# Shaping a minibinder for histidyl-tRNA synthetase

The target was a sequence from a Bacteroidota histidyl-tRNA synthetase, the enzyme that attaches histidine to its tRNA, and may represent just one domain. The site was a largely helical surface where acidic, aromatic and aliphatic side chains lay close together.

Target sequence: MRFRRLTEEEFAAVEPEFVKFLSSQGLDAPEWQKVKSENPHMVEYLLDEFSTFFWESTTSRITFLERHTDEDRWVFKFSESRAKVFRLIHKKDGGDPDVYRGEKEFPEEARGREIFLLLEQGLLPCTEDRHKELDKLF

Starting minibinder, 87 residues: EEEEDEFFEDMSDKELLEKALKILKAKNPRLYAIFELLEVALFDEDDESIEELFEIAIRMAKRVSPDDEETEEEIERIERRFRRKMR

Predicted structure:
Amino acid sequence: MRFRRLTEEEFAAVEPEFVKFLSSQGLDAPEWQKVKSENPHMVEYLLDEFSTFFWESTTSRITFLERHTDEDRWVFKFSESRAKVFRLIHKKDGGDPDVYRGEKEFPEEARGREIFLLLEQGLLPCTEDRHKELDKLF
Amino acid sequence: EEEEDEFFEDMSDKELLEKALKILKAKNPRLYAIFELLEVALFDEDDESIEELFEIAIRMAKRVSPDDEETEEEIERIERRFRRKMR
Repeated sequence: MRFRRLTEEEFAAVEPEFVKFLSSQGLDAPEWQKVKSENPHMVEYLLDEFSTFFWESTTSRITFLERHTDEDRWVFKFSESRAKVFRLIHKKDGGDPDVYRGEKEFPEEARGREIFLLLEQGLLPCTEDRHKELDKLF
Repeated sequence: EEEEDEFFEDMSDKELLEKALKILKAKNPRLYAIFELLEVALFDEDDESIEELFEIAIRMAKRVSPDDEETEEEIERIERRFRRKMR
């Protein structure tokens, strides 16, 4: 499954959690600081390893994604090999929204990639309750 | 200052966390998204540690407000209120 390397800004924001993760795997904070100052190739390797762990951990735990703007709402529900989507388009006059439904199937090994691509488009994790709200409308 | 501290006295831990996250989201939506994902990656939904999440949120909020004195002061008030509850 392919993702991306965290950006410098993203990594800096989560570096303490990365260090805690490395410590649980046998590389303690002093060793990390030494590697960081002395071995730029190892830094790049560990950053790639952490980025893969980060994206695999998040995409494997996500079931629902949403995007909410003034014009529309998107909600995705992911199973192992399928995504169900609702899109609700708001009307300016306050009337009932237009609702669109869709489904997409994918190999189980591609699920993480599918979720990752939506995260990169700006969707965020949401709760099952959000998806149930849209089901009730129909 | 004192008026705002009194206002925060009645806020729950969750409300304080949400206030810190609103600042983060307003200042840097990309890092806010990373916070949401970090929560997913590192915490179970049923066993979330509000204390750990709060510390992460405050750290990130401080990173996005270095040149905004008003925002820095608000973050410090939120942090002070939360730590007082932790004693």

All structures and outcomes here were computed, and none was measured.

The binder's third helix stretched across the site, from L31 beside target E9 and A13, past L37 and L38 on target F54, to V40 and A41 at target R61. Its fourth helix faced target A12, A13, P16 and E17. Each trial made one or two swaps in the binder and was compared with the working design, the best obtained up to that point.

## The rim of the site and the fourth helix

Trial 1, A33E, left predicted binding about the same. The binder's alanine had only grazed target L124, and the longer glutamate rested against it. This extra contact brought no evident benefit, and A33 stayed.

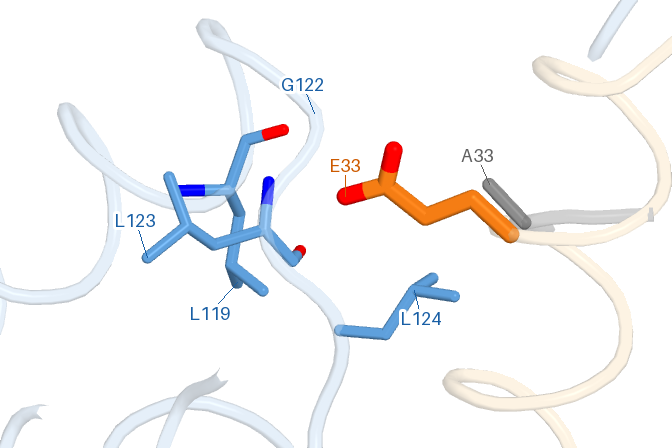
A33E near target L119, G122, L123 and L124, with the old side chain in gray, the new one in orange and target residues in blue. Throughout, dashed lines are the polar contacts of just the one model drawn; only those that persist from model to model count as bonds in the text.

In trial 2, R59K was predicted to impair binding. The binder's arginine had formed a salt bridge with target E17, hydrogen-bonded to the backbone of A13 and leaned on P16. Lysine merely brushed A12 and P16, and binder L31 and R63 lost contact with target A13. Both side chains are positive, so the difference probably lay in arginine's broad guanidinium group, which can serve several partners at once. R59 was retained.

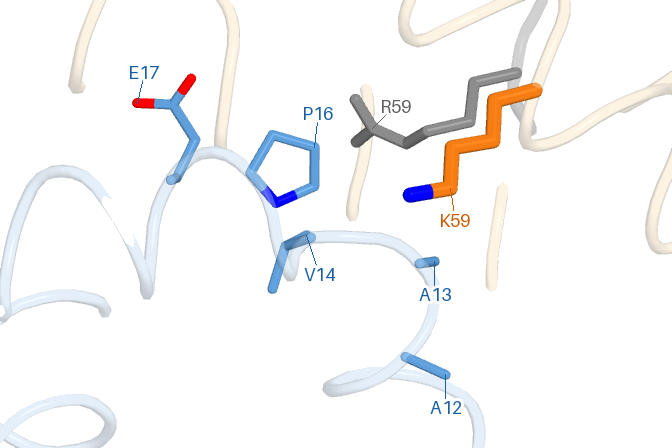
R59K beside target A12, A13, P16 and E17.

Trial 3 combined N28W+R63A and gave a large predicted loss. Binder N28 had hydrogen-bonded to target E9, while R63 had lain against target A12 and A13. The variant could not be placed reliably on the target, so its contacts were unknown. Either the bulky tryptophan or the shortened side chain at 63 could have been responsible, and neither was kept.

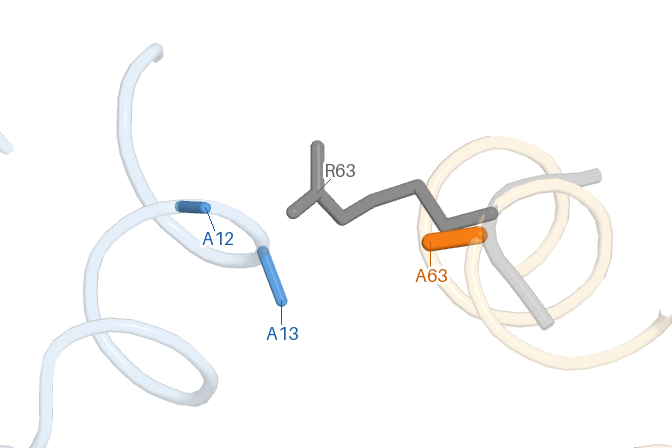
R63A beside target A12 and A13.

## Around the aromatic patch

A41H, in trial 4, was predicted to bind worse. The binder's alanine had touched target S57, with its backbone hydrogen-bonded to R61. Histidine made only glancing contact with S57, T58 and R61, and the backbone bonds to R61 from binder positions 40 and 41 both disappeared. The polar ring seemed to disturb this region without settling into it, and it was rejected.

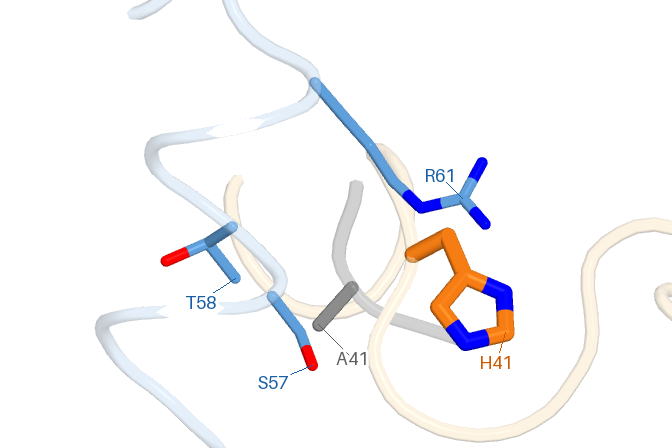
A41H near target S57, T58 and R61.

Trial 5 tested A41F, which was predicted to improve binding. Phenylalanine preserved the backbone bond to target R61 and the contact with S57, while also reaching F50, F53, F54 and T58. Given the histidine result, size alone was an unlikely explanation. A nonpolar ring probably suited the target's cluster of phenylalanines, covering hydrophobic surface that alanine could not reach. A41F entered the working design.

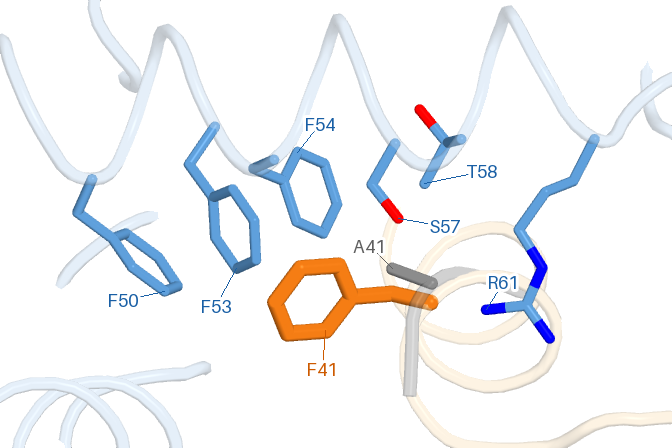
A41F with target F50, F53, F54, S57, T58 and R61.

Trial 6, E2N+D44E, brought no appreciable change in predicted binding. Binder position 2 made no lasting contact with the target in either form. At 44, glutamate maintained aspartate's salt bridge with target R61, suggesting that either length of acid could serve. The pair was not adopted.

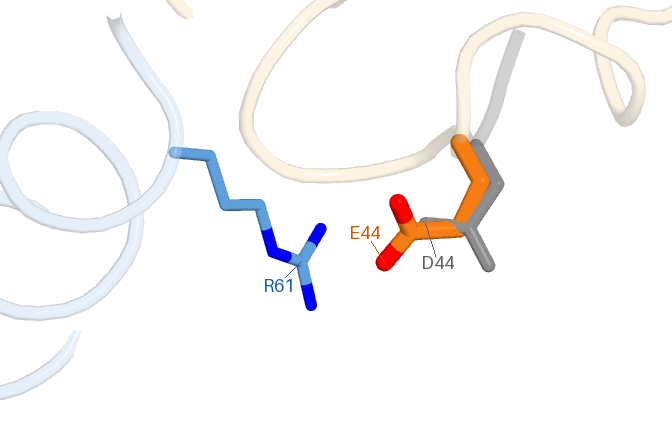
D44E beside target R61.

A large predicted loss followed I34R+L38H in trial 7. Binder I34 had rested on target E10, and L38 had nestled among V14, E17 and F54. No dependable arrangement emerged for the new complex. Putting charged and polar groups into the helix's hydrophobic face was a plausible cause, although the two effects could not be separated. Both original residues stayed.

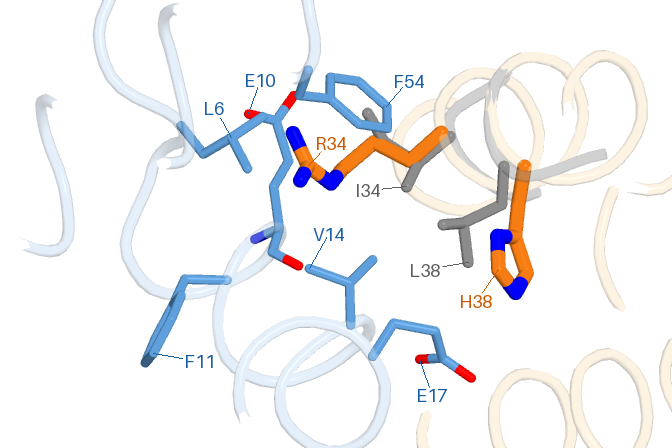
I34R+L38H laid onto the earlier design's pose, with target L6, E10, F11, V14, E17 and F54.

Trial 8 paired E36H+L37A and produced a predicted gain. At binder position 36, histidine lay against target L124, which glutamate had scarcely reached. At 37, alanine kept leucine's contact with target F54 but gave up W55, T58 and L119. Meanwhile binder I34 reached target W55, and binder R30 gained a salt bridge with target E10.

The smaller side chain may have let the helix settle differently, or histidine may have been a better neighbor for the target's leucine. Neither swap was tested alone, so the credit belonged to the pair. Both joined A41F in the working design.

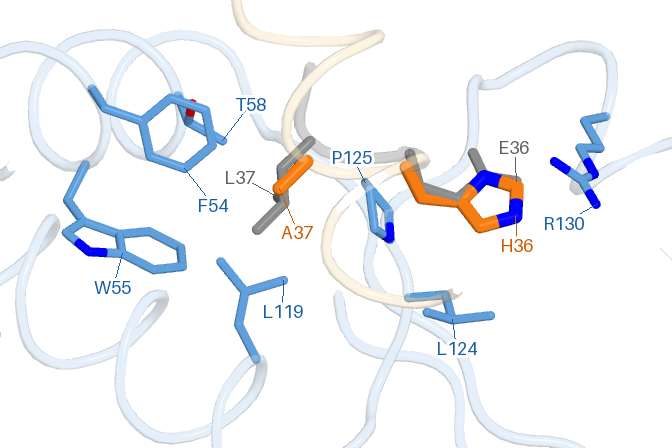
E36H+L37A near target F54, W55, T58, L119, L124 and P125.

## Along the third helix and the binder's loops

With A33R, trial 9 left predicted binding essentially unchanged. The binder's arginine extended over target G122 and L124, where alanine had made only a faint contact with L124. Since glutamate had also been neutral, this rim position appeared indifferent to charge. Alanine remained.

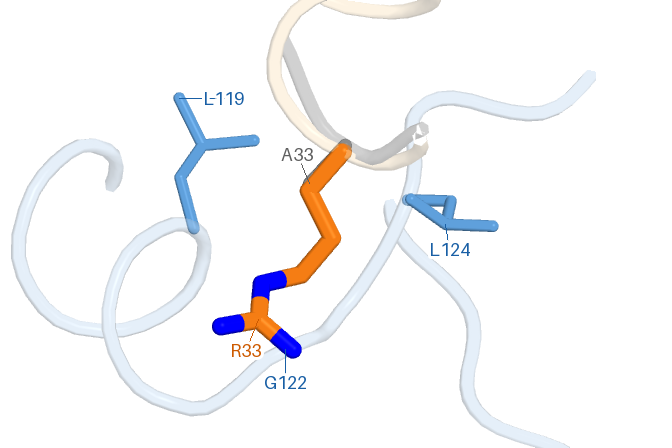
A33R near target L119, G122 and L124.

Trial 10, I34L, was predicted to bind about as well as the working design. Leucine still touched target E10 but exchanged isoleucine's contact with W55 for V14 and F54. Binder R30 lost its salt bridge with target E120, and L31 its contact with target A13. The gains and losses may have balanced, and I34 was kept.

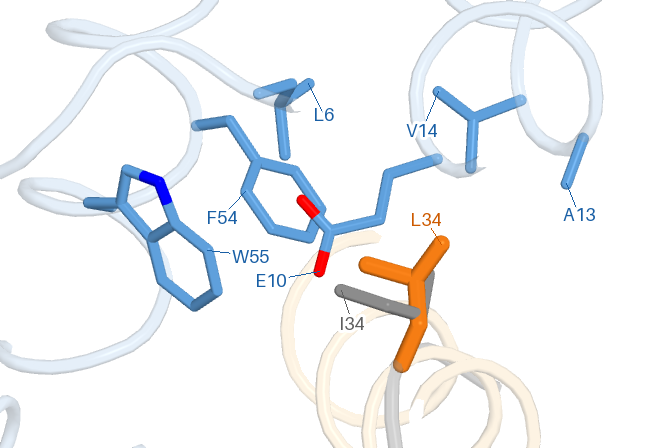
I34L among target L6, E10, A13, V14, F54 and W55.

In trial 11, E45Q was predicted to impair binding severely. The glutamate, in a binder loop, had no persistent partner on the target. Glutamine touched target F53, but the binder as a whole shifted. Its N28 and L31 lost their hold on target E9, and R30 lost its salt bridge with target E10. The contacts did not reveal why removing this charge moved the binder, but they showed that a new local contact could accompany distant losses. The swap was discarded.

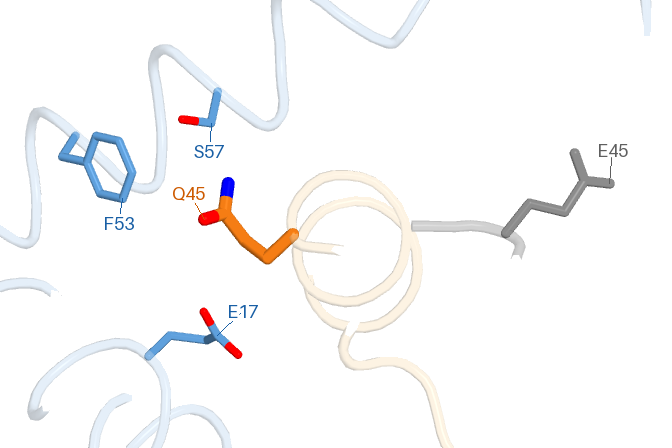
E45Q with the old binder laid onto the new pose, near target E17, F53 and S57.

R87Q made little difference to predicted binding in trial 12. This residue, at the binder's C-terminus, stayed clear of the target as either arginine or glutamine. The working design kept R87.

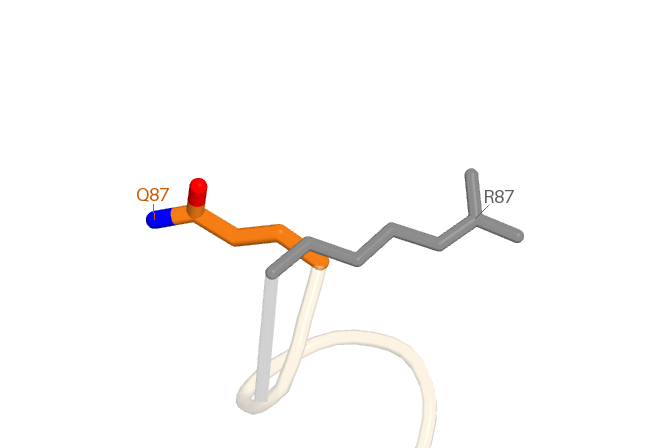
R87Q, with no target residue close enough to be drawn.

Trial 13 introduced V40W, with no clear predicted gain or loss. Like the binder's valine, tryptophan touched target R61, I62 and P125 and kept the backbone bond to R61, but it traded T58 for C126. Binder A37 gained a backbone hydrogen bond to target T58, while F43 lost its own to R61. There seemed to be room for a larger hydrophobic group without any net reward, so V40 stayed.

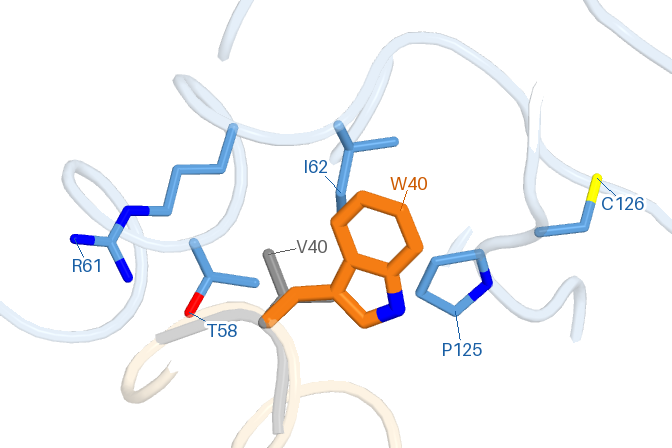
V40W with target T58, R61, I62, P125 and C126.

For R30I, trial 14 returned a predicted loss. The binder's arginine had formed salt bridges with target E10 and E120, despite lying near the like charge of target R4. Isoleucine still touched E10 but could pair with neither acid. Those attractions had apparently outweighed any repulsion from R4, and R30 was retained.

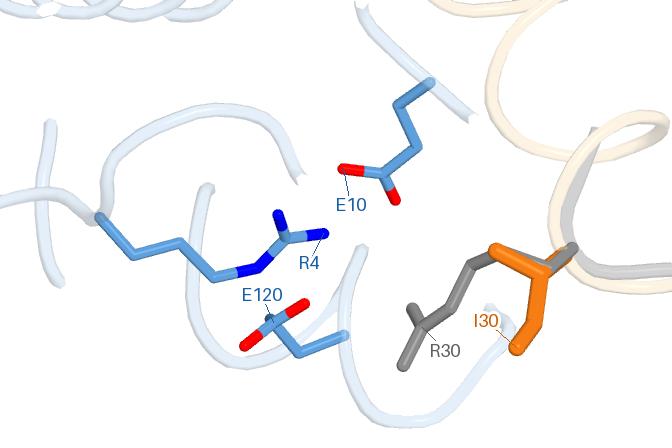
R30I near target R4, E10 and E120.

A37S, in trial 15, had little effect on predicted binding. Serine sat against target F54 just as the binder's alanine had. The position evidently tolerated a hydroxyl on a small side chain, but with no advantage the swap was not carried forward.

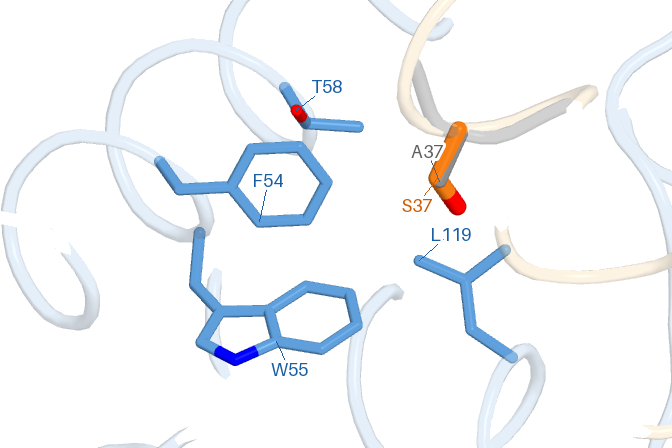
A37S near target F54, W55, T58 and L119.

Trial 16, Y32Q+I34T, was predicted to bind far worse. At binder position 32, glutamine lost tyrosine's contact with target L124. At 34, threonine hydrogen-bonded to target E10 but no longer reached W55, and binder R30's salt bridge with E10 disappeared. The new hydrogen bond probably could not repay the lost hydrophobic and ionic contacts, though neither swap could be blamed individually. Both were dropped.

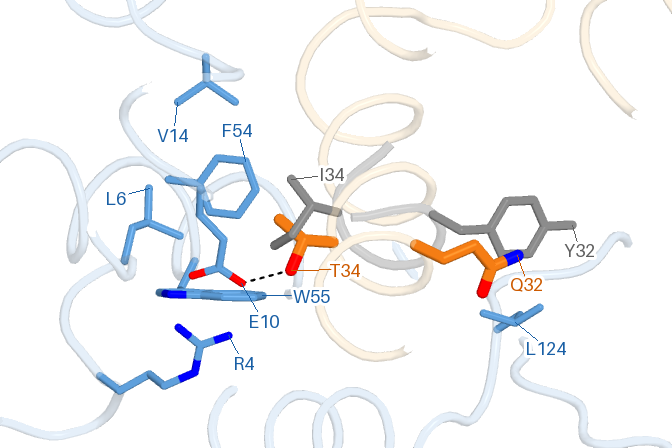
Y32Q+I34T with target R4, L6, E10, V14, F54, W55 and L124.

In trial 17, V40Q+F43Y gave a large predicted loss. Binder V40 had fitted among target T58, R61, I62 and P125, and the backbones of both V40 and F43 had hydrogen-bonded to R61. The variant's position on the target was too uncertain to interpret. As tryptophan had been tolerated at 40, glutamine's polarity was a likelier problem than its size, but the added hydroxyl at 43 could also have mattered. Neither swap was kept.

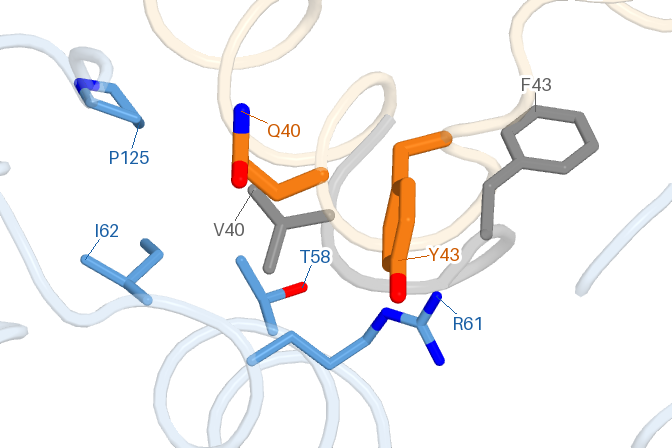
V40Q+F43Y near target T58, R61, I62 and P125.

## The face of the target's first helix

N28Y was predicted to impair binding greatly in trial 18. The binder's asparagine had hydrogen-bonded to target E9, whereas tyrosine found no stable partner. Further away, binder L31 lost contact with target A13, L38 with target F54, and R59 lost its salt bridge with target E17. Together with trial 3, which included tryptophan here, this suggested that a compact polar residue suited the position better than a large ring. N28 remained.

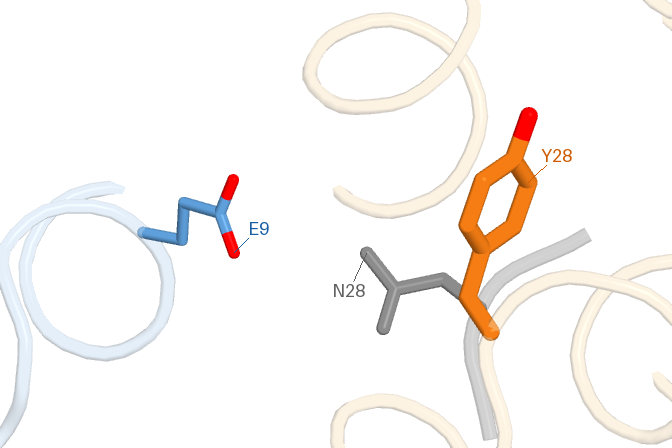
N28Y beside target E9.

Trial 19 tested I56F, and the variant was predicted to bind much worse. The binder's isoleucine had only skimmed target E17, and with phenylalanine no credible placement was found. So light a contact did not explain the loss, although the ring might have crowded the interface or disturbed the binder's own helices. I56 was kept.

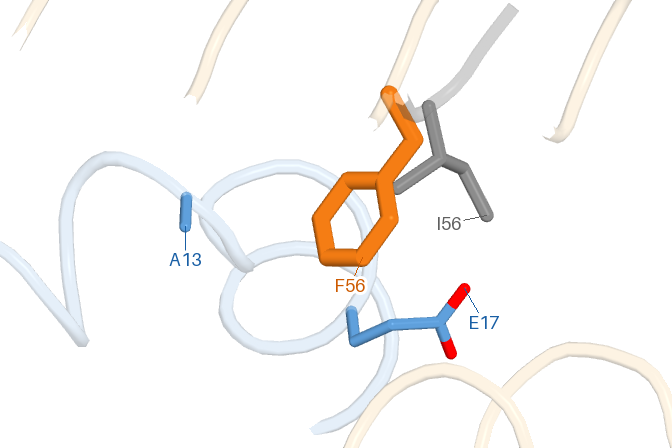
I56F near target A13 and E17.

## What the predictions favor at this site

The best design overall was the one from trial 8, carrying E36H+L37A+A41F. It was predicted to bind better than the starting design, and its interface was modelled with confidence.

Final sequence: EEEEDEFFEDMSDKELLEKALKILKAKNPRLYAIFHALEVFLFDEDDESIEELFEIAIRMAKRVSPDDEETEEEIERIERRFRRKMR

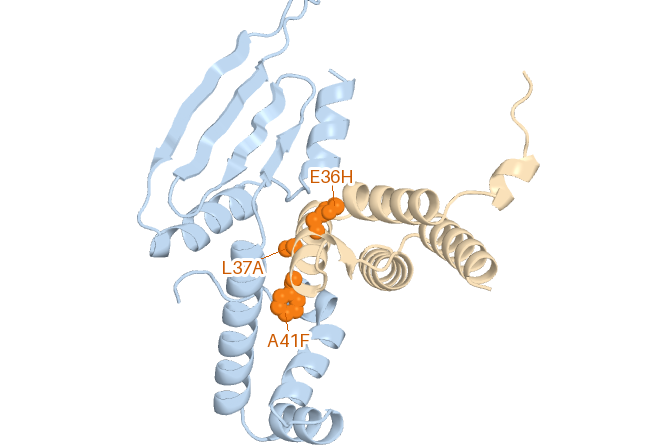
The final complex, with the target in pale blue, the binder in pale orange and the side chains that differ from the start as orange spheres.

The predictions favored a hydrophobic center on the binder's third helix. Phenylalanine at 41 met the target's aromatic patch around F53 and F54, supported by leucine at 38, isoleucine or leucine at 34, and valine or tryptophan at 40. Alanine or serine served at 37 alongside histidine at 36, which shared target L124 with binder Y32.

Around that center, the predictions favored specific polar partners: binder N28 for target E9, R30 for target E10 and E120, and R59 for target E17 and the A13 backbone. Target R61 was met by an acid at binder position 44 and by the backbone at 40, 41 and 43. Binder positions 33 and 87 tolerated the swaps tried.

The single swaps to avoid were a large ring at binder position 28 or 56, histidine at 41, isoleucine at 30, lysine at 59 and glutamine at 45. More polar residues at 32, 34, 38 and 40 were also disfavored, though only on the evidence of paired swaps. Extra contacts alone were no guarantee of a predicted gain, and the favored designs fitted the hydrophobic center while keeping the main polar links around it.